# Mutating an antibody against the immunity protein Imm1

The binder covers a patch of strands and loops on Imm1, an immunity protein of a predicted polymorphic toxin system from Stackebrandtia albiflava. This surface mixes tyrosines, small nonpolar side chains and acidic groups.

Target: MSFTVDAYFTGDTPVMVGAPEAMDALVETLTHQGVENRIAALYVRERPLNAVGVPDHEMYVAVDPRTGSGALRYMADGAWYSSGESVDRHSELWFCYMGEGTRFPGDSAVPLDTVRQAAREFLTSGGERPTNVRWQTSGI

Starting antibody Fv: VH: EVQLVESGGGLVQPGGSLRLSCAASGFFSLRLVMSWVRQAPGKGPEWVANIVLIGGTTHYVDSVKGRFTISRDNAKNSLYLQMNSLRAEDTAVYYCAREWVSSLGPSYWGQGTLVTVSS VL: DIQMTQSPSSLSASVGDRVTVTCRASEFISNNLNWYQQKPGKAPKVLIYAASNLASGVPSRFSGSGSGTDFTLTISSLQPEDFATYYCQQLYSPRFTFGQGTKLEIK

Structure prediction before any mutation:
Amino acid sequence: MSFTVDAYFTGDTPVMVGAPEAMDALVETLTHQGVENRIAALYVRERPLNAVGVPDHEMYVAVDPRTGSGALRYMADGAWYSSGESVDRHSELWFCYMGEGTRFPGDSAVPLDTVRQAAREFLTSGGERPTNVRWQTSGI
Amino acid sequence: EVQLVESGGGLVQPGGSLRLSCAASGFFSLRLVMSWVRQAPGKGPEWVANIVLIGGTTHYVDSVKGRFTISRDNAKNSLYLQMNSLRAEDTAVYYCAREWVSSLGPSYWGQGTLVTVSS
Amino acid sequence: DIQMTQSPSSLSASVGDRVTVTCRASEFISNNLNWYQQKPGKAPKVLIYAASNLASGVPSRFSGSGSGTDFTLTISSLQPEDFATYYCQQLYSPRFTFGQGTKLEIK
Repeated sequence: MSFTVDAYFTGDTPVMVGAPEAMDALVETLTHQGVENRIAALYVRERPLNAVGVPDHEMYVAVDPRTGSGALRYMADGAWYSSGESVDRHSELWFCYMGEGTRFPGDSAVPLDTVRQAAREFLTSGGERPTNVRWQTSGI
Repeated sequence: EVQLVESGGGLVQPGGSLRLSCAASGFFSLRLVMSWVRQAPGKGPEWVANIVLIGGTTHYVDSVKGRFTISRDNAKNSLYLQMNSLRAEDTAVYYCAREWVSSLGPSYWGQGTLVTVSS
Repeated sequence: DIQMTQSPSSLSASVGDRVTVTCRASEFISNNLNWYQQKPGKAPKVLIYAASNLASGVPSRFSGSGSGTDFTLTISSLQPEDFATYYCQQLYSPRFTFGQGTKLEIK
């Protein structure tokens, strides 16, 4: 079964992603954006809307090309963040989504290649939480 | 930063019409809705209507169905409430709000615009 | 519609007191609940979202707990600026209903 991801990062018109190679291209495009656009919000088109009329899930992919790293947030019936090799949970990571600063746990940074693999898995699984990543809940 | 500014309130006679506007700024997400919430003098807030940012699904409190229409202009990043057949009980401060579905993040509210319906 | 019932309707307390306000939903809403503070002449200000998460800039003396149908807002040591009306709101069903409010007054 093939799925389509709609990706939002600079406005209300999505970039449509239908294949793993196109997902890699999306992440590469995101690494070339200004600091105000370092997050893409991802939705699988084929998943149902909830009773309000919005997608029942969302994944943020965040990139920091300066350090070769990124972070992930997966939301459905709860919220999960990537859990990386850094141990300093009390520091804060910030990425901007369309100019809006978005806080990530200080220990959420993962290598950029981990972000790419998670984005591909999100597409191929039809929007399930990627399995190549250790996850933590928002403690705050 | 999210900023919401309402306008279009005023004095109107029963049976009249009024259109409220809300200029919004800040980020876009498919898991957000825009809402109108009203607060009558001396009373608590009452949710009135919401609209999904993509797809345009709307919901209304029963007391305003058929009289009020919520709409959004994505190009102008604006929210509207068209109020027809106004009644005295519609008198309230009307707030524009941007809210996360399922309470997944904080809500943002404007400062409100007063609508007075009286003879 | 999901009805939200707050208790008590009003409460008198002194600076330094610990205060608890409750909110009950008429049906299951998971943790999909906001708490608001409102002062006269001002728009409501979000304090807590998802039942227990403090909004940015909200002092740590505020806390929220609960899930399902029963929710609590606690102020651990009242300050003079905390005298206000507090509202809960569910965001589980499409019609995002509010509680009737709890007015917190200085004793």

Residues are numbered sequentially along each chain. All structures and binding changes here are computed predictions, not observations. Each step mutates the best design so far and is compared with it.

## Heavy-chain R31Y and light-chain P94L

Q: Say we engineer in this pair. Gain, loss, or no real change in binding?

A: A predicted loss, so the starting design stays. In CDR-H1, Arg31 hydrogen-bonds to the target's Pro55 backbone and rests against its Glu58, a natural partner for a positive charge. Tyr31 instead meets target Met75 and Ala79 in a shifted pose. In CDR-L3, Leu94 gives up proline's contacts with target Ala51 and Val52. Either change could be costly.

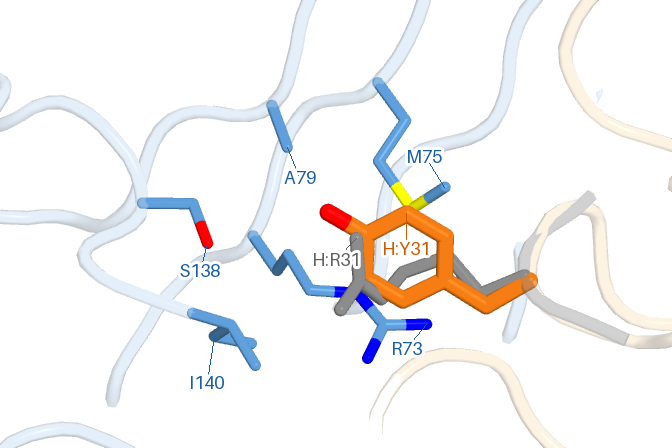
Heavy-chain R31Y near target Met75 and Ala79, with the old binder overlaid on the new pose (old side chain gray, new orange, target residues blue). Only one of the repeated predictions is pictured each time, with dashes for its possible hydrogen bonds; the text counts only contacts that most of the models share.

## Heavy-chain V101T and light-chain S30N

Q: What's the binding verdict on these mutations?

A: Favorable: stronger predicted binding, and both carry forward. In CDR-H3, Thr101 keeps valine's contact with target Val54 but loses Val52. In CDR-L1, Ser30 has no lasting contact, whereas the longer Asn30 hydrogen-bonds to the target's Asp77 backbone. That bond may explain the gain, though neither mutation is tested alone.

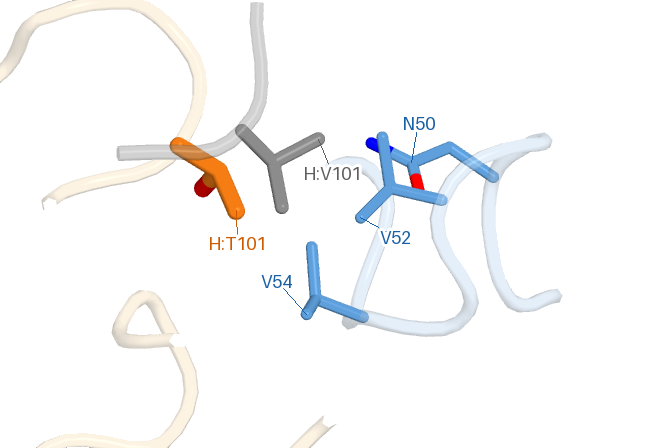
Heavy-chain V101T beside target Asn50, Val52 and Val54.

## Light-chain N32Y and S93T

Q: What verdict would you give these for binding the target?

A: Unfavorable; predicted binding falls sharply, and both are dropped. Neither original residue holds the target. Tyr32 in CDR-L1 only grazes target Ala76 and Asp77, and Thr93 in CDR-L3 brushes target Val52. Meanwhile, light-chain Asn30 and heavy-chain His59 lose their hydrogen bonds to the target's backbone, which may outweigh the contacts gained.

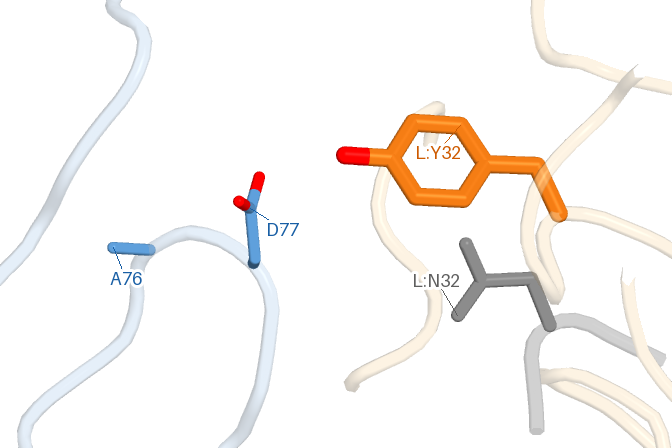
Light-chain N32Y near target Ala76 and Asp77.

## Heavy-chain F28R and S29F

Q: Suppose we make both changes in CDR-H1. Gain, loss, or no real change?

A: A large predicted loss, so neither is kept. Phe28 lies against target Tyr8 and Asp12, and its backbone hydrogen-bonds to target Tyr97. Ser29 lightly touches target Tyr43, Glu58 and Tyr97. The variant cannot be placed reliably, so trouble from the added charge or bulk is only a guess.

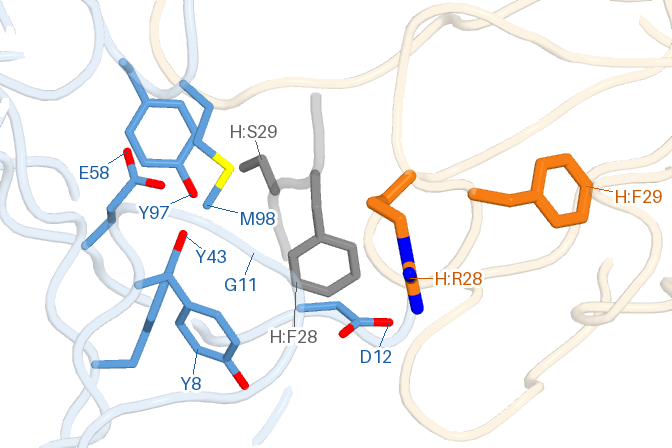
Heavy-chain F28R and S29F overlaid on the earlier pose, near target Tyr8, Asp12, Tyr43, Glu58 and Tyr97.

## Heavy-chain E99G and W100F

Q: What's the verdict on this CDR-H3 pair?

A: Unfavorable: much weaker predicted binding, and the pair is discarded. Trp100 skims target Tyr60, while Glu99, Gly99 and Phe100 make no persistent contact. Neighboring Thr101 loses target Val54. Glycine may loosen the loop, although the direct contacts explain little.

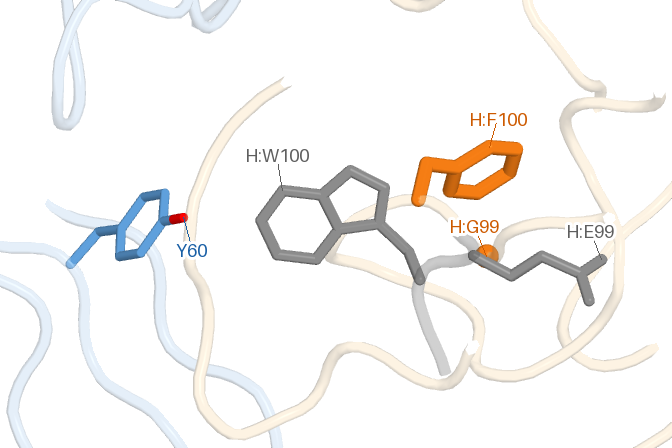
Heavy-chain E99G and W100F near target Tyr60.

## Heavy-chain F28Y and light-chain L54S

Q: How would you rate these for binding?

A: Unfavorable; modelled binding drops steeply, so both are set aside. Tyr28 keeps target Asp12 and the backbone bond to Tyr97, but loses Tyr8. Leucine and serine at CDR-L2 position 54 both just brush target Arg103. The added hydroxyl may disturb ring packing, though the contact change is small for such a drop.

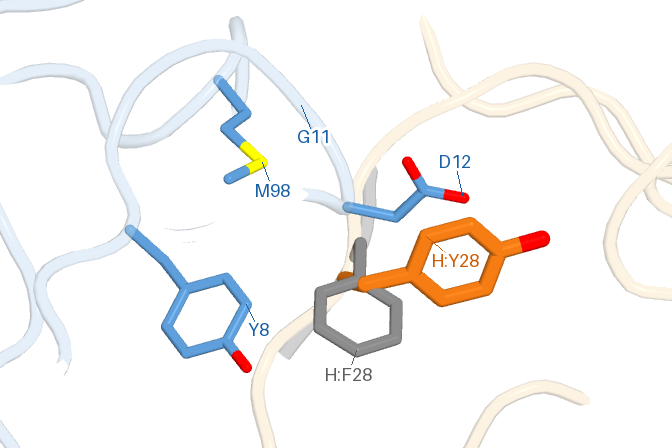
Heavy-chain F28Y beside target Tyr8, Asp12 and Met98.

## Light-chain N53G and Y92F

Q: Say we introduce these two. Gain, loss, or no real change?

A: A predicted loss; neither carries forward. Glycine removes the faint contact of CDR-L2 Asn53 with target Ser138 and Ile140. Neither ring at CDR-L3 position 92 engages the target. Heavy-chain His59 loses its bond to the target's Ala51 backbone, suggesting an indirect effect.

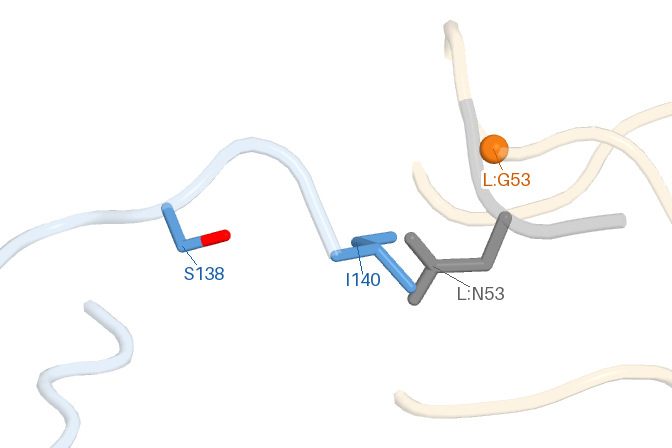
Light-chain N53G near target Ser138 and Ile140.

## Heavy-chain F28H and R31E

Q: What's the binding verdict here?

A: Unfavorable: far weaker predicted binding, and both are dropped. The pose shifts, and His28 trades target Tyr8, Asp12 and Tyr97 for Met98. Glu31 retains none of arginine's contacts with target Tyr43, Pro55 and Glu58. Repulsion from that glutamate is plausible, but the histidine may share the blame.

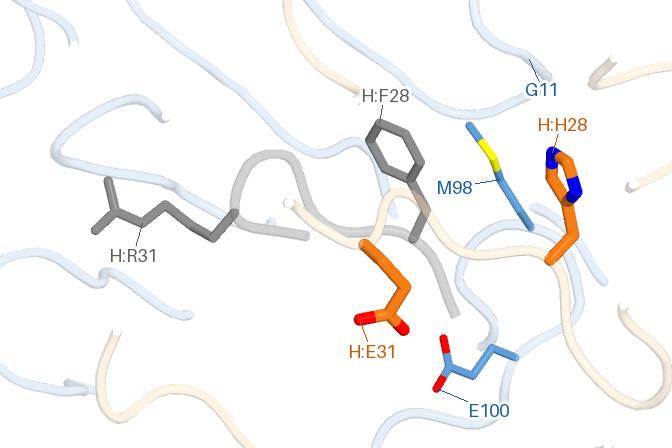
Heavy-chain F28H and R31E near target Gly11, Met98 and Glu100, with the old binder overlaid on the new pose.

## Heavy-chain P106V and light-chain L54M

Q: What verdict would you give this pair?

A: Unfavorable; computed binding goes down, so the best design so far stands. Pro106 in CDR-H3 grazes target Glu100, and light-chain Leu54 grazes target Arg103. Both replacements lose contact, and the pose moves. Proline's rigid ring may help shape its loop.

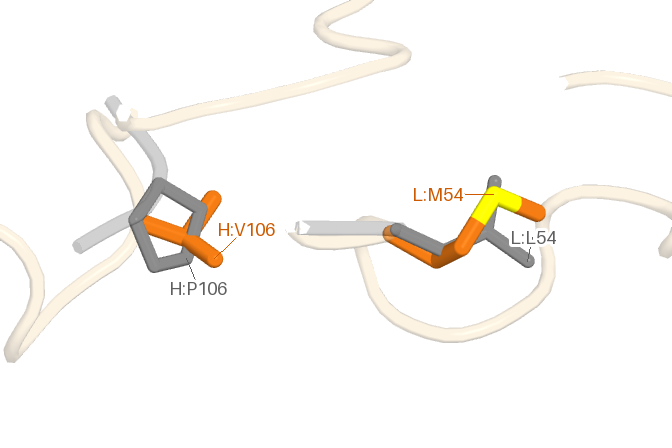
Heavy-chain P106V and light-chain L54M, with the old binder overlaid on the new pose and no target residue close enough to draw.

## Heavy-chain L104T and Y108F

Q: Suppose CDR-H3 takes both mutations. Gain, loss, or no real change?

A: A predicted loss, and neither stays. Thr104 still meets target Met75, as leucine does, though with a smaller, more polar side chain. Phe108 lacks the hydroxyl of Tyr108 and loses its hydrogen bond to target Glu100, a plausible cost.

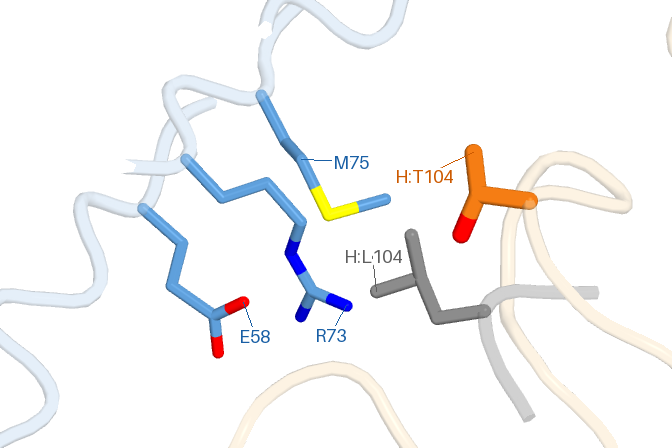
Heavy-chain L104T near target Glu58, Arg73 and Met75.

## Heavy-chain F27L and V52F

Q: What's the verdict on these mutations?

A: Unfavorable: much weaker predicted binding, so both are discarded. In CDR-H1, Leu27 keeps target Tyr97 and Glu100 but loses Met98. In CDR-H2, valine fits against target Val52, Gly53 and Val54, whereas Phe52 misses Gly53. Heavy-chain Thr57 and His59 also lose their hold on that target loop, suggesting the ring crowds it.

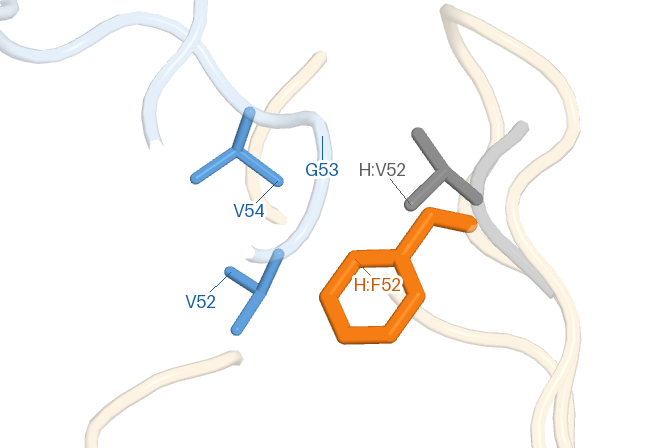
Heavy-chain V52F against target Val52, Gly53 and Val54.

## Heavy-chain F28Y and T101Y

Q: How would you judge two tyrosines for binding?

A: Unfavorable; predicted binding falls sharply, and neither is kept. Tyr101 adds target Val52 and a hydrogen bond to Asn50 to threonine's Val54 contact. However, Tyr28 loses target Tyr8 and the Tyr97 bond while gaining Met98. Both F28Y variants fare badly, which casts suspicion on that mutation without isolating it.

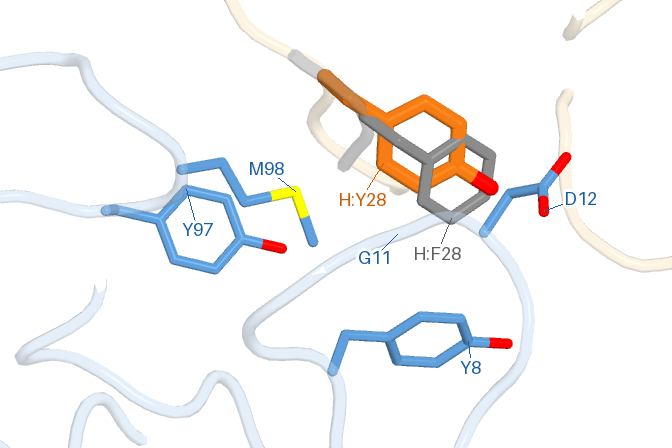
Heavy-chain F28Y near target Tyr8, Asp12, Tyr97 and Met98.

## Heavy-chain L32D and W100F

Q: Say we engineer in these two. Gain, loss, or no real change?

A: No real predicted change, so the best design so far stays. Position 32 in CDR-H1 makes no lasting contact either way, and Phe100 loses tryptophan's light touch on target Tyr60. The pose shifts, exchanging CDR-H1 contacts. Since W100F is tolerated here, E99G looks the likelier cause of the earlier loss.

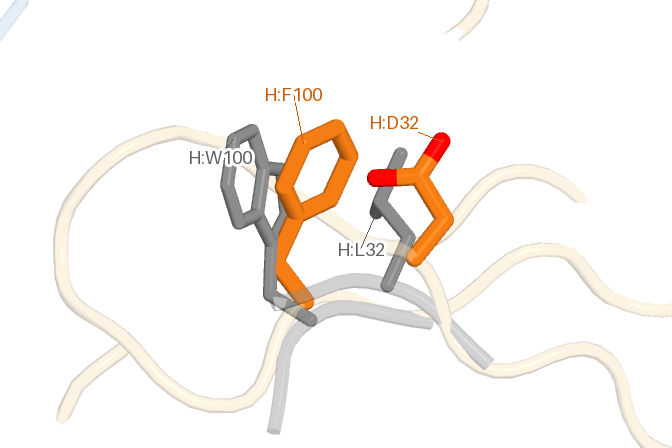
Heavy-chain L32D and W100F, with the old binder overlaid on the new pose and no target residue close enough to draw.

## Heavy-chain L32M and light-chain N32Y

Q: What's the binding verdict on this pair?

A: Favorable: far stronger predicted binding, and both carry forward. Neither position holds the target before or after, so direct contacts don't explain the gain. The pose shifts: heavy-chain Phe27 leaves target Tyr97 and Glu100 for Ile140, and Phe28 leaves target Tyr8. The heavy-chain Gly26 and Phe28 backbones now bond to target Glu100 and Tyr60, respectively. N32Y fares badly alongside S93T, so its value may depend on its partner.

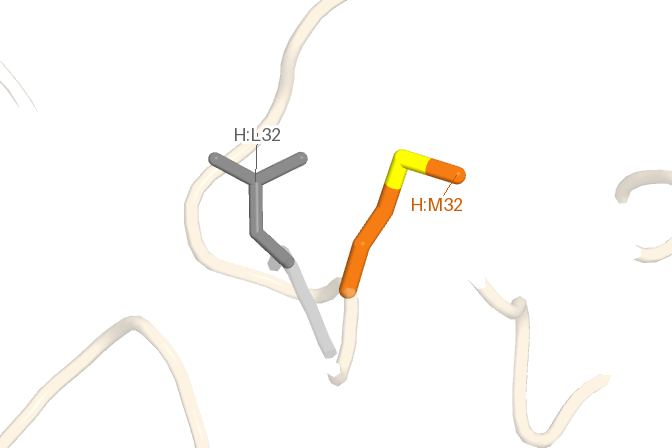
Heavy-chain L32M, with no target residue close enough to draw.

## Heavy-chain F27L and T101A

Q: What verdict would you give these two?

A: Neutral; predicted binding is about flat, and neither is adopted. Leu27 keeps target Ile140 but loses Arg73. Ala101, like threonine, touches target Val52 and hydrogen-bonds to Asn50, doing so through its backbone. The hydroxyl therefore seems dispensable in this pose.

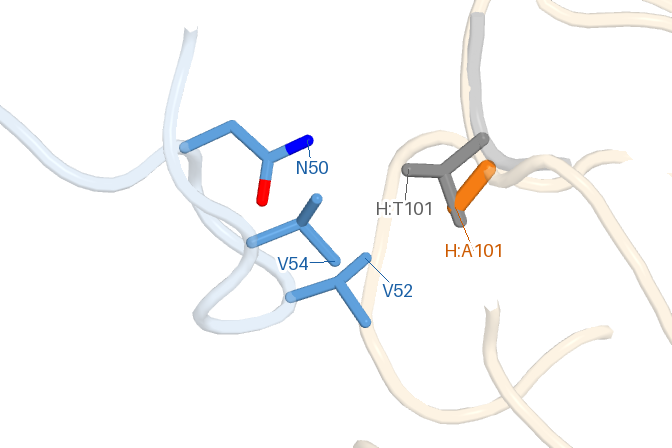
Heavy-chain T101A near target Asn50, Val52 and Val54.

## What this target wants

The best design overall carries heavy-chain L32M and V101T with light-chain S30N and N32Y. It has a confidently modelled interface and is predicted to bind far better than the start.

Final design: VH: EVQLVESGGGLVQPGGSLRLSCAASGFFSLRMVMSWVRQAPGKGPEWVANIVLIGGTTHYVDSVKGRFTISRDNAKNSLYLQMNSLRAEDTAVYYCAREWTSSLGPSYWGQGTLVTVSS VL: DIQMTQSPSSLSASVGDRVTVTCRASEFINNYLNWYQQKPGKAPKVLIYAASNLASGVPSRFSGSGSGTDFTLTISSLQPEDFATYYCQQLYSPRFTFGQGTKLEIK

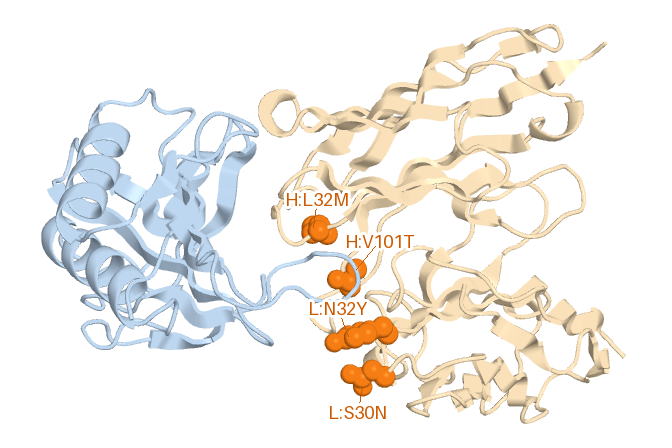
The final complex, with the target pale blue, the binder pale orange and the mutated side chains as orange spheres.

The predictions favor an interface led by the heavy chain. In CDR-H1, they favor Phe28 against target Tyr97, a small polar Ser29 bonding to Glu58, and a nonpolar Leu30 on Tyr8 and Tyr43. A positive Arg31 lies along target Val54 to Glu58 and bonds to the Pro55 and Ala76 backbones. Heavy-chain position 27 appears to accept phenylalanine or leucine against target Ile140.

The target's loop around Val52 suits compact side chains: heavy-chain Val52, threonine or alanine at heavy-chain 101, and light-chain Pro94. Elsewhere on the heavy chain, Ile54 covers target Tyr8, Tyr43 and Pro55, Trp100 meets Met75, and Leu104 meets Gly78 and Ile140. Framework Arg72 and Asn74 give target Asp12 a salt bridge and hydrogen bonds.

Because the mutations come in pairs, the warnings are tentative. The predictions argue against replacing heavy-chain Phe28 or Arg31, enlarging heavy-chain Val52, or removing CDR-H3's Glu99 or Pro106. They also suggest that residues with no target contact can matter greatly, perhaps by changing how the loops sit.